# A Nanobody Against BolA: Aromatic, Acidic and Backbone Contacts at a Helix and Strand

The most distinctive feature of this site is a tyrosine. It projects from a helix of the target, the cell division protein BolA from Gammaproteobacteria, and offers a broad aromatic face to anything that docks there. Around it lie lysines and glutamines on the helices, and an exposed strand whose backbone can pair with a partner. The binder was a nanobody, a single antibody domain that makes most of its contacts through three loops, CDR1 to CDR3. Everything reported here, structures and outcomes alike, was computed by a structural model; the effects are plausible but have not been tested by experiment.

The target sequence: MESDKIKEMLASALGDCDIEVDITGNKLVLRLVSDIFEGLSQVKRQKKVYAILNDMVTSGEVHAVTMYTSTPREIGR

The starting nanobody: QVQLQESGGGLVQPGGSLRLSCAASGSIEGFGMVGWYRQVPGKERELVATIFSHGIKFFADSARGRFTISRGNAKNTVYLQMNNLKPEDTAVYYCWSGGISDDDPDTWGQGTQVTVSS

Modelled complex:
């Protein structure tokens, strides 16, 4: 499991997004900043990431995701 | 129709641990997602942790490294293990469940109080 591959998967699905990925074994820590999250509840944001990572979830490569999501406005740009 | 009931809340010192339980009145195998929210009075509910039907776990950044979520052996219980508790973790904790589809209805428990105070 490689951080560049995960960034590519997320960027491809989320479009214009600042992406930080930290990997510890089968656990991910993601920090995502994008306008795409505007109006989305925390659960919908988790569902969106879950859908993008689906293949890695079903293969057992990823067991846990800690994520921080925001819009640029929420963090002051 | 499934009902959710939380237990395990209480008063704990900073640095302490609590294990919250969520018992369902039936099997939770059909749920896409089961998890925990918390709410401080006067604020909106905050998603803390979720376990999806495939077993993957999602955590809010505020829970990083301190909380663990798991399913019980009987497939009708979900646990939230909270370690290294801080005063800012004080809240009412709600068990909830929902489906993967946006059209699926949510089910909520009644909540259990967690207080972290010296």
């Amino acid at each position: 499991m490689e951080s560049d591959k995960i960034k590519e998967m997320l960027a491809s699905a989320l479009g214009d997004c600042d992406i930080e990925v930290d990997i510890t074994g089968n656990k991910l820590v993601l920090r995502l900043v994008s306008d795409i999250f505007e109006g989305l509840s925390q659960v919908k944001r988790q569902k969106k990431v879950y859908a993008i990572l689906n293949d890695m979830v079903t293969s057992g490569e990823v067991h846990a995701v800690t994520m921080y999501t925001s819009t640029p406005r929420e963090i002051g740009r | 129709q499934v009902q959710l009931q939380e237990s395990g809340g209480g008063l704990v010192q900073p640095g302490g641990s609590l294990r919250l339980s969520c018992a369902a009145s039936g099997s939770i195998e059909g749920f896409g997602m089961v998890g925990w929210y918390r709410q401080v009075p006067g604020k909106e509910r905050e998603l803390v942790a979720t376990i999806f039907s495939h077993g993957i776990k999602f955590f809010a950044d505020s829970a990083r490294g301190r909380f663990t979520i798991s399913r019980g052996n009987a497939k009708n219980t979900v646990y939230l293990q909270m370690n290294n508790l801080k005063p800012e973790d004080t809240a009412v904790y709600y068990c909830w469940s929902g489906g993967i589809s946006d059209d699926d209805p949510d089910t909520w428990g009644q909540g259990t109080q967690v207080t972290v105070s010296s």

Both chains are numbered sequentially from their first residue, not by an antibody scheme.

The tyrosine is Y50 of the target. In the starting model, the binder's CDR2 lay across it: F52, I56 and F58 all packed there, while K57 and F59 paired backbone to backbone with target strand residues including V65. CDR3 approached the target's K47, with a salt bridge from D102 and backbone hydrogen bonds from G99 and I100. M33 of CDR1 packed on V43 and K47. Each design below altered one or two binder residues of the best design so far, called the parent.

## I to T at position 56 and F to V at position 59

Swapping in these two CDR2 mutations was predicted to leave a much weaker binder of the target. In the parent, I56 packed on the target's Y50, V57, V62 and H63, and F59 packed on T66 while its backbone paired with V65 and M67. The model could not place the new binder reliably, so no replacement contacts can be described. Both mutations shortened a hydrophobic side chain, and T is also more polar than I, which may have cost packing. The starting design remained the parent.

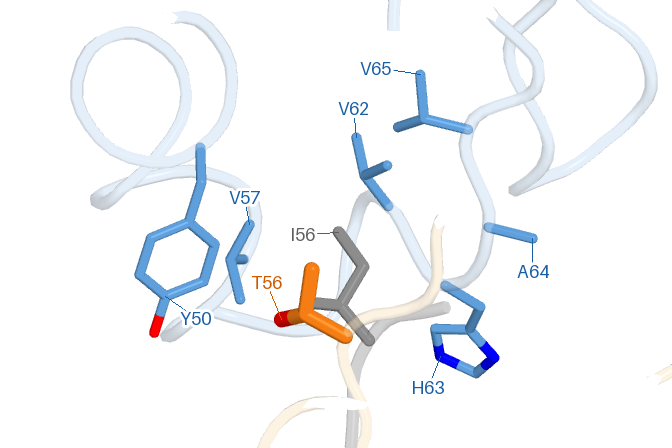
Close-up of I to T at position 56, old side chain gray and new one orange, near target residues Y50, V57, V62, H63, A64 and V65 in blue. Dashes in these pictures mark polar contacts in a single prediction; the text counts only contacts that most of the models share.

## G to R at position 55 and D to P at position 102

When these mutations in CDR2 and CDR3 were applied, contact with the target was expected to weaken greatly. G55 had only grazed the target's H63, but D102 had formed a salt bridge with K47. Again the model settled on no dependable arrangement. P cannot carry the negative charge that D supplied, and R brought a large positive side chain to a site already rich in lysine; either change could have contributed. The parent was unchanged.

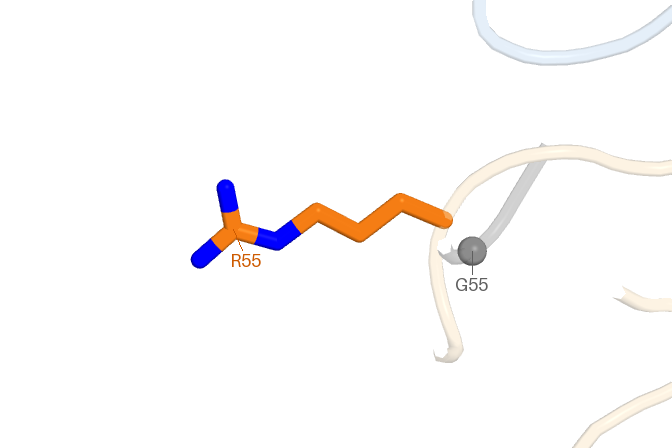
Close-up of G to R at position 55, where no target residue is close enough to be drawn.

## K to D at position 57

The binder bearing K to D at position 57 was predicted to engage the target far less tightly than the parent did. This CDR2 residue had paired through its backbone with the target's H63 and V65, and its side chain had packed on A64. The variant had no trustworthy pose. The mutation reversed the side chain's charge, but without a reliable placement the contacts cannot say why that hurt. The parent stood.

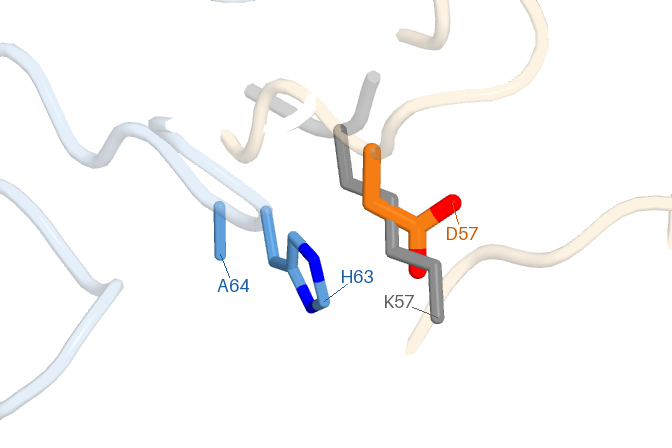
Close-up of K to D at position 57, near target residues H63 and A64.

## S to P at position 53 and F to W at position 58

Versus the parent, this CDR2 double variant was predicted to be the stronger binder. S53 had made no steady contact; P53 packed on the target's Y50. F58 had packed on Q46, V49, Y50, V65 and M67, whereas W58 packed on Q42, Q46 and Y68 and hydrogen-bonded to Q42. The binder also shifted its pose, with F52 gaining packing on K47 and M67 while L47 lost its contacts with Q42. W is aromatic like F but can also hydrogen-bond, which probably suits a glutamine-bearing surface. The two mutations were not separated here. Both were carried forward.

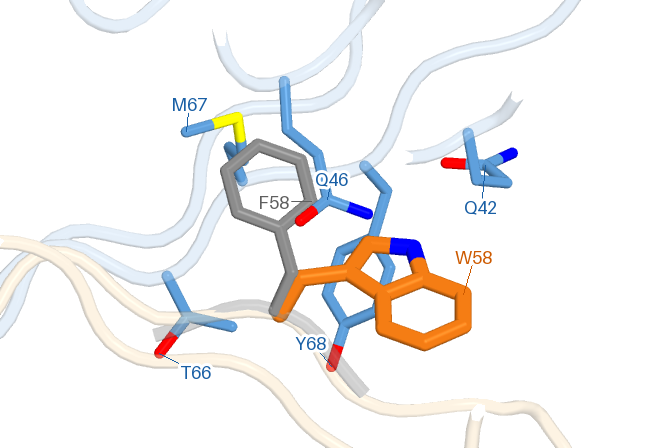
Close-up of F to W at position 58, near target residues Q42, Q46, T66, M67 and Y68.

## G to Y at position 98

Swapping in G to Y at position 98 was expected to leave a much weaker binder of the target. In the parent, this CDR3 glycine gave a backbone hydrogen bond to the target's K47. Y98 packed on V43 instead, and the neighboring G99 took over a backbone bond to K47. Meanwhile W96 lost its packing on V43, and W58 lost its packing on Y68. The likeliest reading is that a bulky ring displaced contacts that the small glycine had allowed. The mutation was dropped.

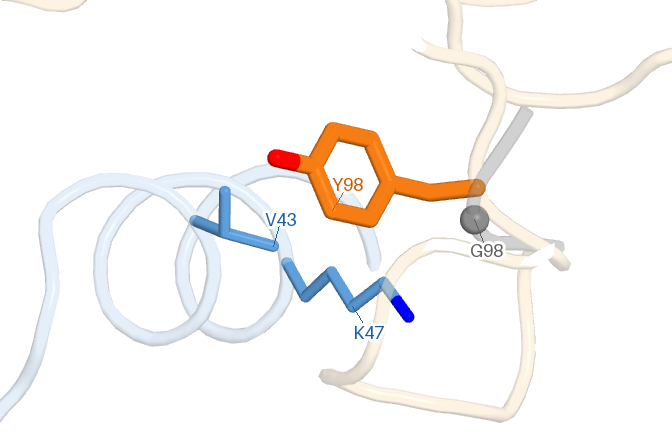
Close-up of G to Y at position 98, near target residues V43 and K47.

## G to W at position 55 and W to N at position 58

When these two CDR2 mutations were applied, predicted contact with the target weakened greatly. W55 gained a backbone pairing with the target's V65, where G55 had made only slight contact. N58, however, packed on Q46 and M67 and lacked the parent tryptophan's hydrogen bond to Q42 and its packing on Q42 and Y68. N is small and has no aromatic ring, so the loss at position 58 may have outweighed the gain at 55, though the pair leaves this open. The parent was kept.

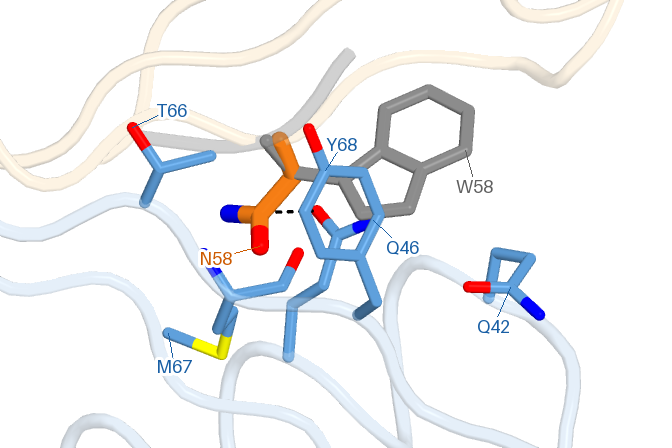
Close-up of W to N at position 58, near target residues Q42, Q46, T66, M67 and Y68.

## H to G at position 54 and K to D at position 57

The binder bearing these CDR2 mutations was predicted to engage the target more tightly than the parent did. H54 had packed on the target's V57, and G54 all but gave that up. D57 kept the backbone pairing with V65 and M67 and added a salt bridge to K27 and a hydrogen bond to T66. Opposite charges plausibly explain the new attraction to K27. The same K to D change had failed on the starting design, so its value seems to depend on the surrounding binder, the altered pose or its partner mutation. Both mutations entered the new parent.

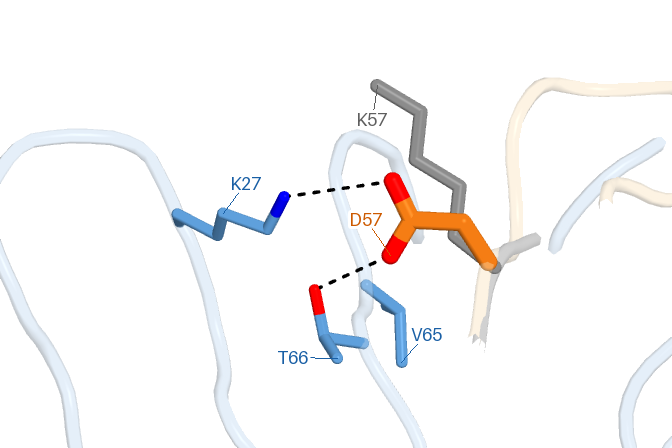
Close-up of K to D at position 57, near target residues K27, V65 and T66.

## W to F at position 58

Versus the parent, the W to F variant at position 58 was predicted to be much the weaker binder. It restored the starting residue in CDR2 while leaving the other accepted mutations in place. F58 packed on the target's Q46, V49, M67 and T69, but the hydrogen bond to Q42 and the packing on Q42 and Y68 were gone. New backbone pairing by G55 with A64 and V65 did not compensate. Since F cannot make a side-chain hydrogen bond, the lost link to Q42 is a reasonable suspect. W58 stayed.

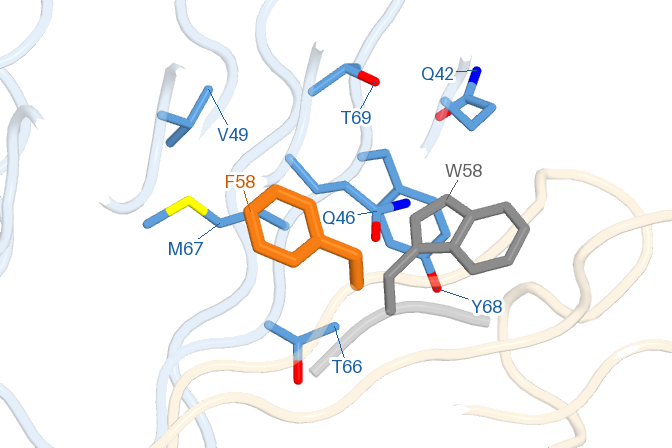
Close-up of W to F at position 58, near target residues Q42, Q46, V49, T66, M67, Y68 and T69.

## D to T at position 57 and D to Y at position 102

Swapping in these CDR2 and CDR3 mutations was predicted to leave a weaker binder of the target. T57 preserved the backbone pairing with the target's V65 and M67 and the hydrogen bond to T66, but not the salt bridge to K27. Y102 packed on K44 and gained a backbone hydrogen bond to it, where D102 had touched K44 and K47 only lightly. Both mutations removed a negative charge near lysines, a likely cost that cannot be divided between them. The parent was retained.

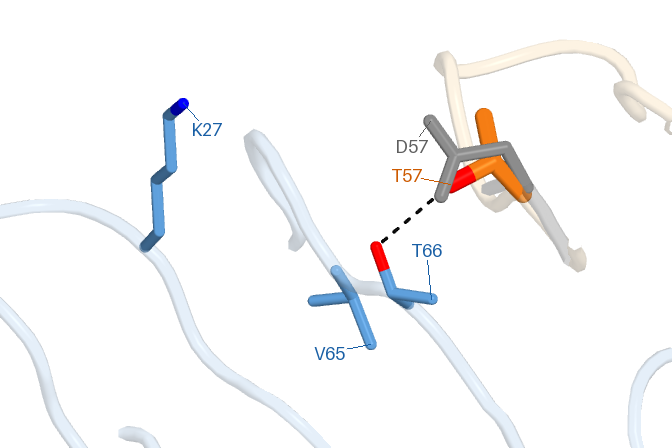
Close-up of D to T at position 57, near target residues K27, V65 and T66.

## S to R at position 101

When S to R at position 101 was applied, contact with the target was expected to persist essentially unchanged. This CDR3 residue contributed a backbone hydrogen bond to the target's K47, and R101 maintained it. Because the backbone made the contact, the identity of the side chain probably mattered little. With no clear gain, the mutation was not adopted.

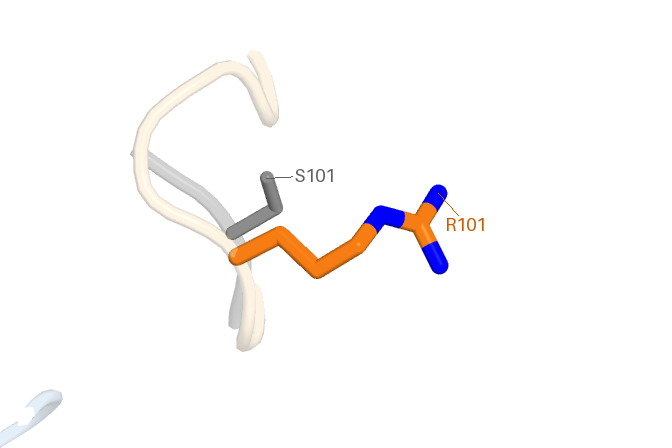
Close-up of S to R at position 101, where no target residue is close enough to be drawn.

## F to W at position 59

The binder bearing F to W at position 59 was predicted to engage the target less tightly than the parent did. At this CDR2 position, F59 had touched the target's T66 and Y68 only lightly; W59 did the same and brushed K27 too. These contacts do not explain the decline. The parent kept F59.

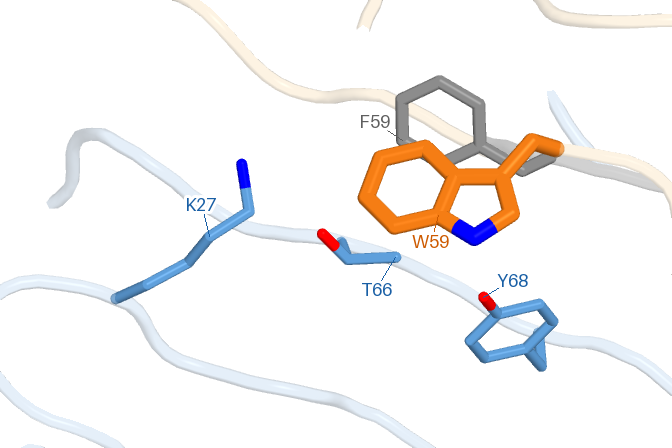
Close-up of F to W at position 59, near target residues K27, T66 and Y68.

## F to V at position 59 and S to T at position 101

Versus the parent, this double variant in CDR2 and CDR3 was predicted to be the weaker binder. V59 kept a slight contact with the target's Y68 but lost the one with T66, and T101 retained its backbone hydrogen bond to K47. Elsewhere, W58 lost its hydrogen bond to Q42. V is smaller than F and not aromatic, which may have reduced contact at position 59, but the pair does not isolate the cause. Neither mutation was carried forward.

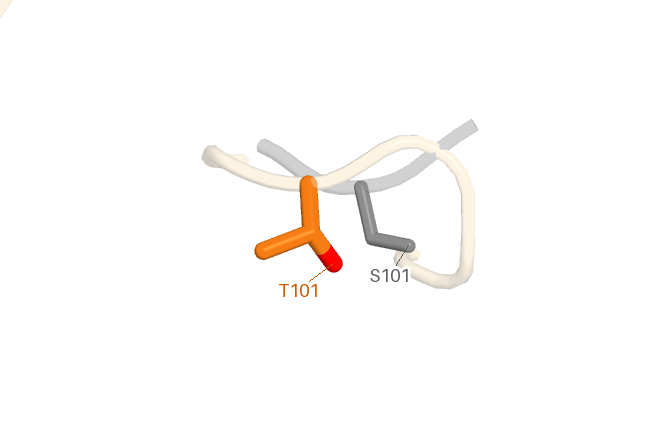
Close-up of S to T at position 101, where no target residue is close enough to be drawn.

## G to D at position 55

Swapping in G to D at position 55 was predicted to leave a stronger binder of the target. In CDR2, G55 had only brushed the target's V65; D55 paired with it backbone to backbone. G54 likewise gained backbone pairing with A64, and I56 gained packing on H63 while giving up M67. The benefit thus appears to come through a better-paired loop, as the aspartate side chain itself had no recorded contact with the target. D55 joined the parent.

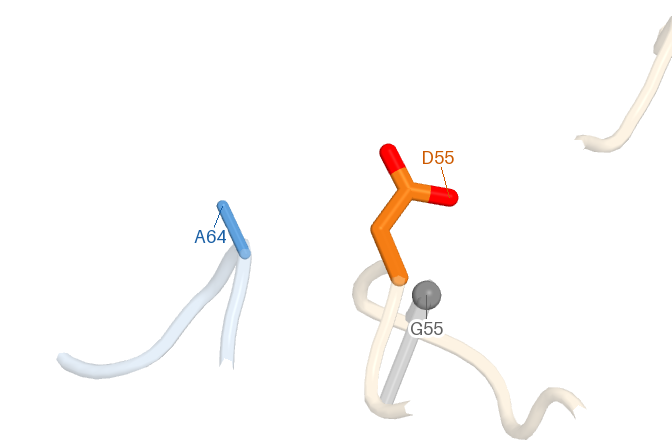
Close-up of G to D at position 55, near target residue A64.

## F to W at position 52 and P to I at position 53

When these CDR2 mutations were applied, predicted contact with the target weakened greatly. F52 had packed on the target's Q46, K47, Y50 and M67; W52 kept only Y50. P53 had packed on Y50 and given it a backbone hydrogen bond, while I53 merely grazed V57. Packing by I56 on H63 and by I100 on Y50 also disappeared. The larger ring at position 52 may have fitted poorly, but the loss of P53 is an equally plausible cause. The parent was unchanged.

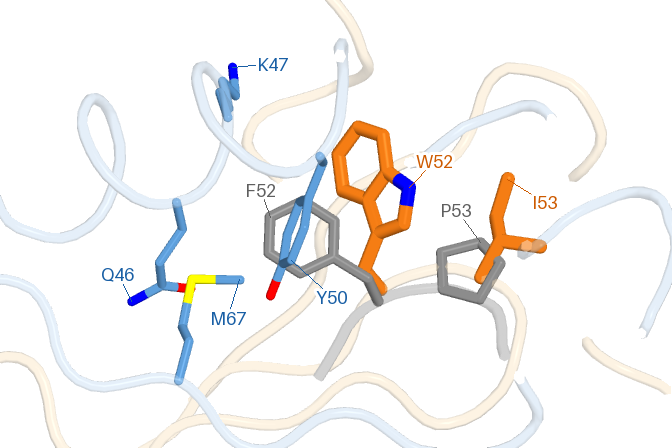
Close-up of F to W at position 52 and P to I at position 53, near target residues Q46, K47, Y50 and M67.

## F to Y at position 52 and G to L at position 54

The binder bearing these two CDR2 mutations was predicted to engage the target far less tightly than the parent did. Y52 kept all of F52's packing and added a hydrogen bond to the target's Q46. L54 packed on V57, but the backbone pairing of G54 with A64 was lost, as was M33's packing on Q46 and K47. A bulky side chain in place of glycine may have disturbed the loop, although the pair prevents a firm assignment. Both mutations were set aside.

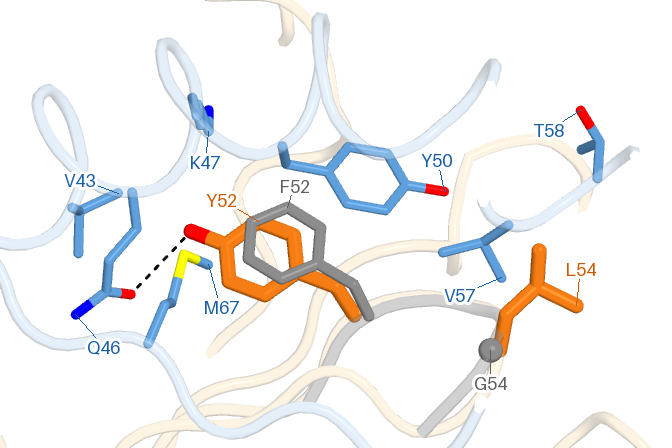
Close-up of F to Y at position 52 and G to L at position 54, near target residues V43, Q46, K47, Y50, V57, T58 and M67.

## P to G at position 53 and F to W at position 59

Versus the parent, this CDR2 double variant was predicted to be much the weaker binder. P53 had both packed on the target's Y50 and hydrogen-bonded to it through its backbone, whereas F59 had made only slight contacts with T66 and Y68. The model found no convincing placement for the variant. G has no side chain to pack against a tyrosine, which may account for part of the loss. The parent held.

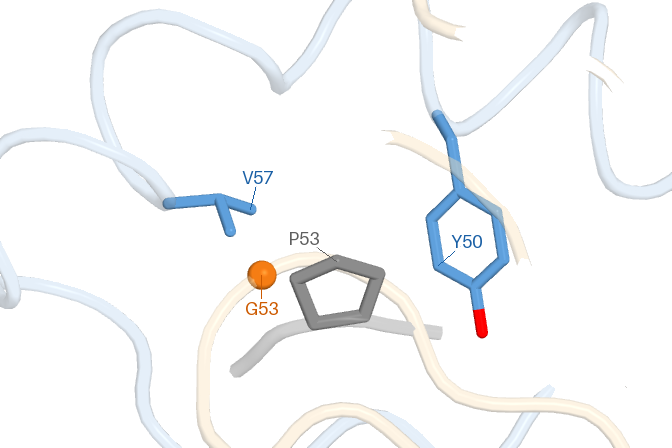
Close-up of P to G at position 53, near target residues Y50 and V57.

## P to K at position 53 and I to V at position 100

Swapping in these CDR2 and CDR3 mutations was expected to leave a much weaker binder of the target. K53 hydrogen-bonded to the target's N54 but lost P53's contacts with Y50. V100, shorter than I100, also lost its packing on Y50 and only skimmed K47. F52 no longer packed on Q46 or K47. Less hydrophobic cover over Y50 is a plausible reason, with the two mutations inseparable. Neither was kept.

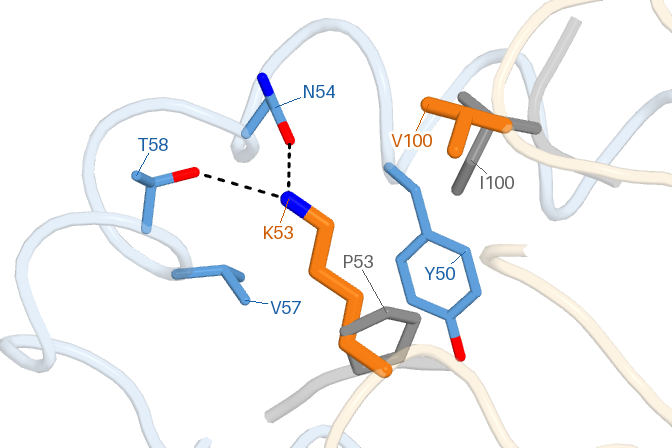
Close-up of P to K at position 53 and I to V at position 100, near target residues Y50, N54, V57 and T58.

## I to G at position 56

When I to G at position 56 was applied, contact with the target was predicted to weaken greatly. I56, in CDR2, had packed on the target's Y50, V57, H63 and V65; G56 only grazed H63, A64 and V65. The backbone pairings of G54 with A64 and D55 with V65 vanished as well. Removing a hydrophobic side chain probably emptied the pocket it had filled. I56 remained in the parent.

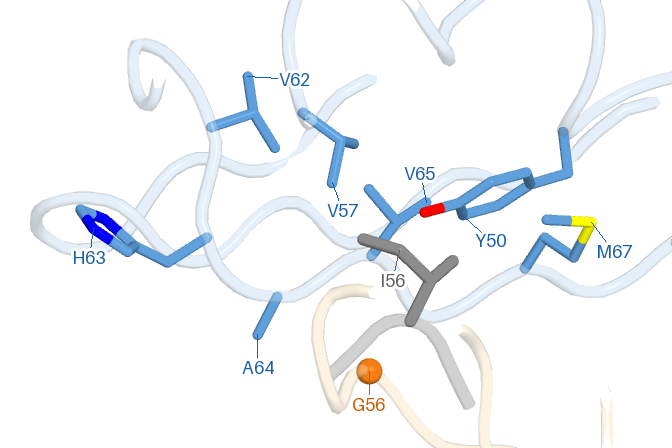
Close-up of I to G at position 56, near target residues Y50, V57, V62, H63, A64, V65 and M67.

## G to D at position 54 and S to E at position 101

The binder bearing these CDR2 and CDR3 mutations was predicted to engage the target far less tightly than the parent did. D54 hydrogen-bonded to the target's Y50 and packed on V57, but the backbone pairings of G54 with A64 and D55 with V65 were lost. I56 let go of V57 and H63. E101 kept its backbone hydrogen bond to K47, so the damage more likely arose in CDR2. The parent stood unaltered.

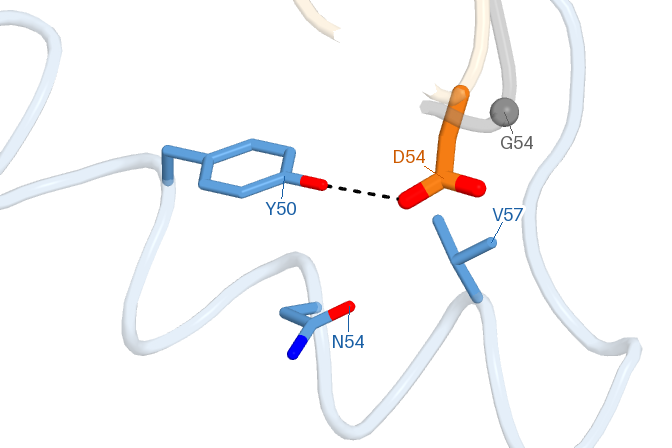
Close-up of G to D at position 54, near target residues Y50, N54 and V57.

## The best design

The best predicted binder was the parent reached with G to D at position 55. It combined P53, G54, D55, D57 and W58, all in CDR2, and was predicted to bind far better than the starting design.

The final nanobody: QVQLQESGGGLVQPGGSLRLSCAASGSIEGFGMVGWYRQVPGKERELVATIFPGDIDWFADSARGRFTISRGNAKNTVYLQMNNLKPEDTAVYYCWSGGISDDDPDTWGQGTQVTVSS

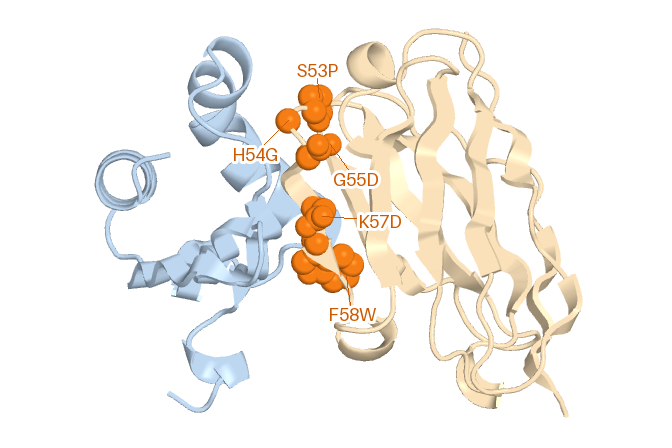
The whole final complex, target pale blue and binder pale orange, with the side chains that differ from the start shown as orange spheres.

## What this target wants from a binder

The predictions favor a CDR2 that covers the target's Y50 with compact hydrophobic groups. I56 has the clearest support, since G alone cost much and T failed in a pair. F52 and P53 also appear valuable, but every replacement there was tested alongside another mutation. Position 58 calls for W, which can pack and also hydrogen-bond to Q42; F alone was far worse, and N failed in a pair.

Beside the strand, D57 suits K27 by charge, though only in the later binder, and its separate contribution was never isolated. D55 was favored on its own, apparently through backbone pairing with V65. G54 seems best left small, because L and D there accompanied large losses. F59 is worth keeping despite its light contacts, as W alone was weaker.

In CDR3, G98 should stay small, and S101 tolerates R because its backbone makes the contact with K47. Removing the acid at D102 looks risky but was never tested alone. Above all, the predictions favor avoiding bulk where the loops need glycine, and avoiding any new polar contact bought at the price of packing on Y50 or pairing with the strand.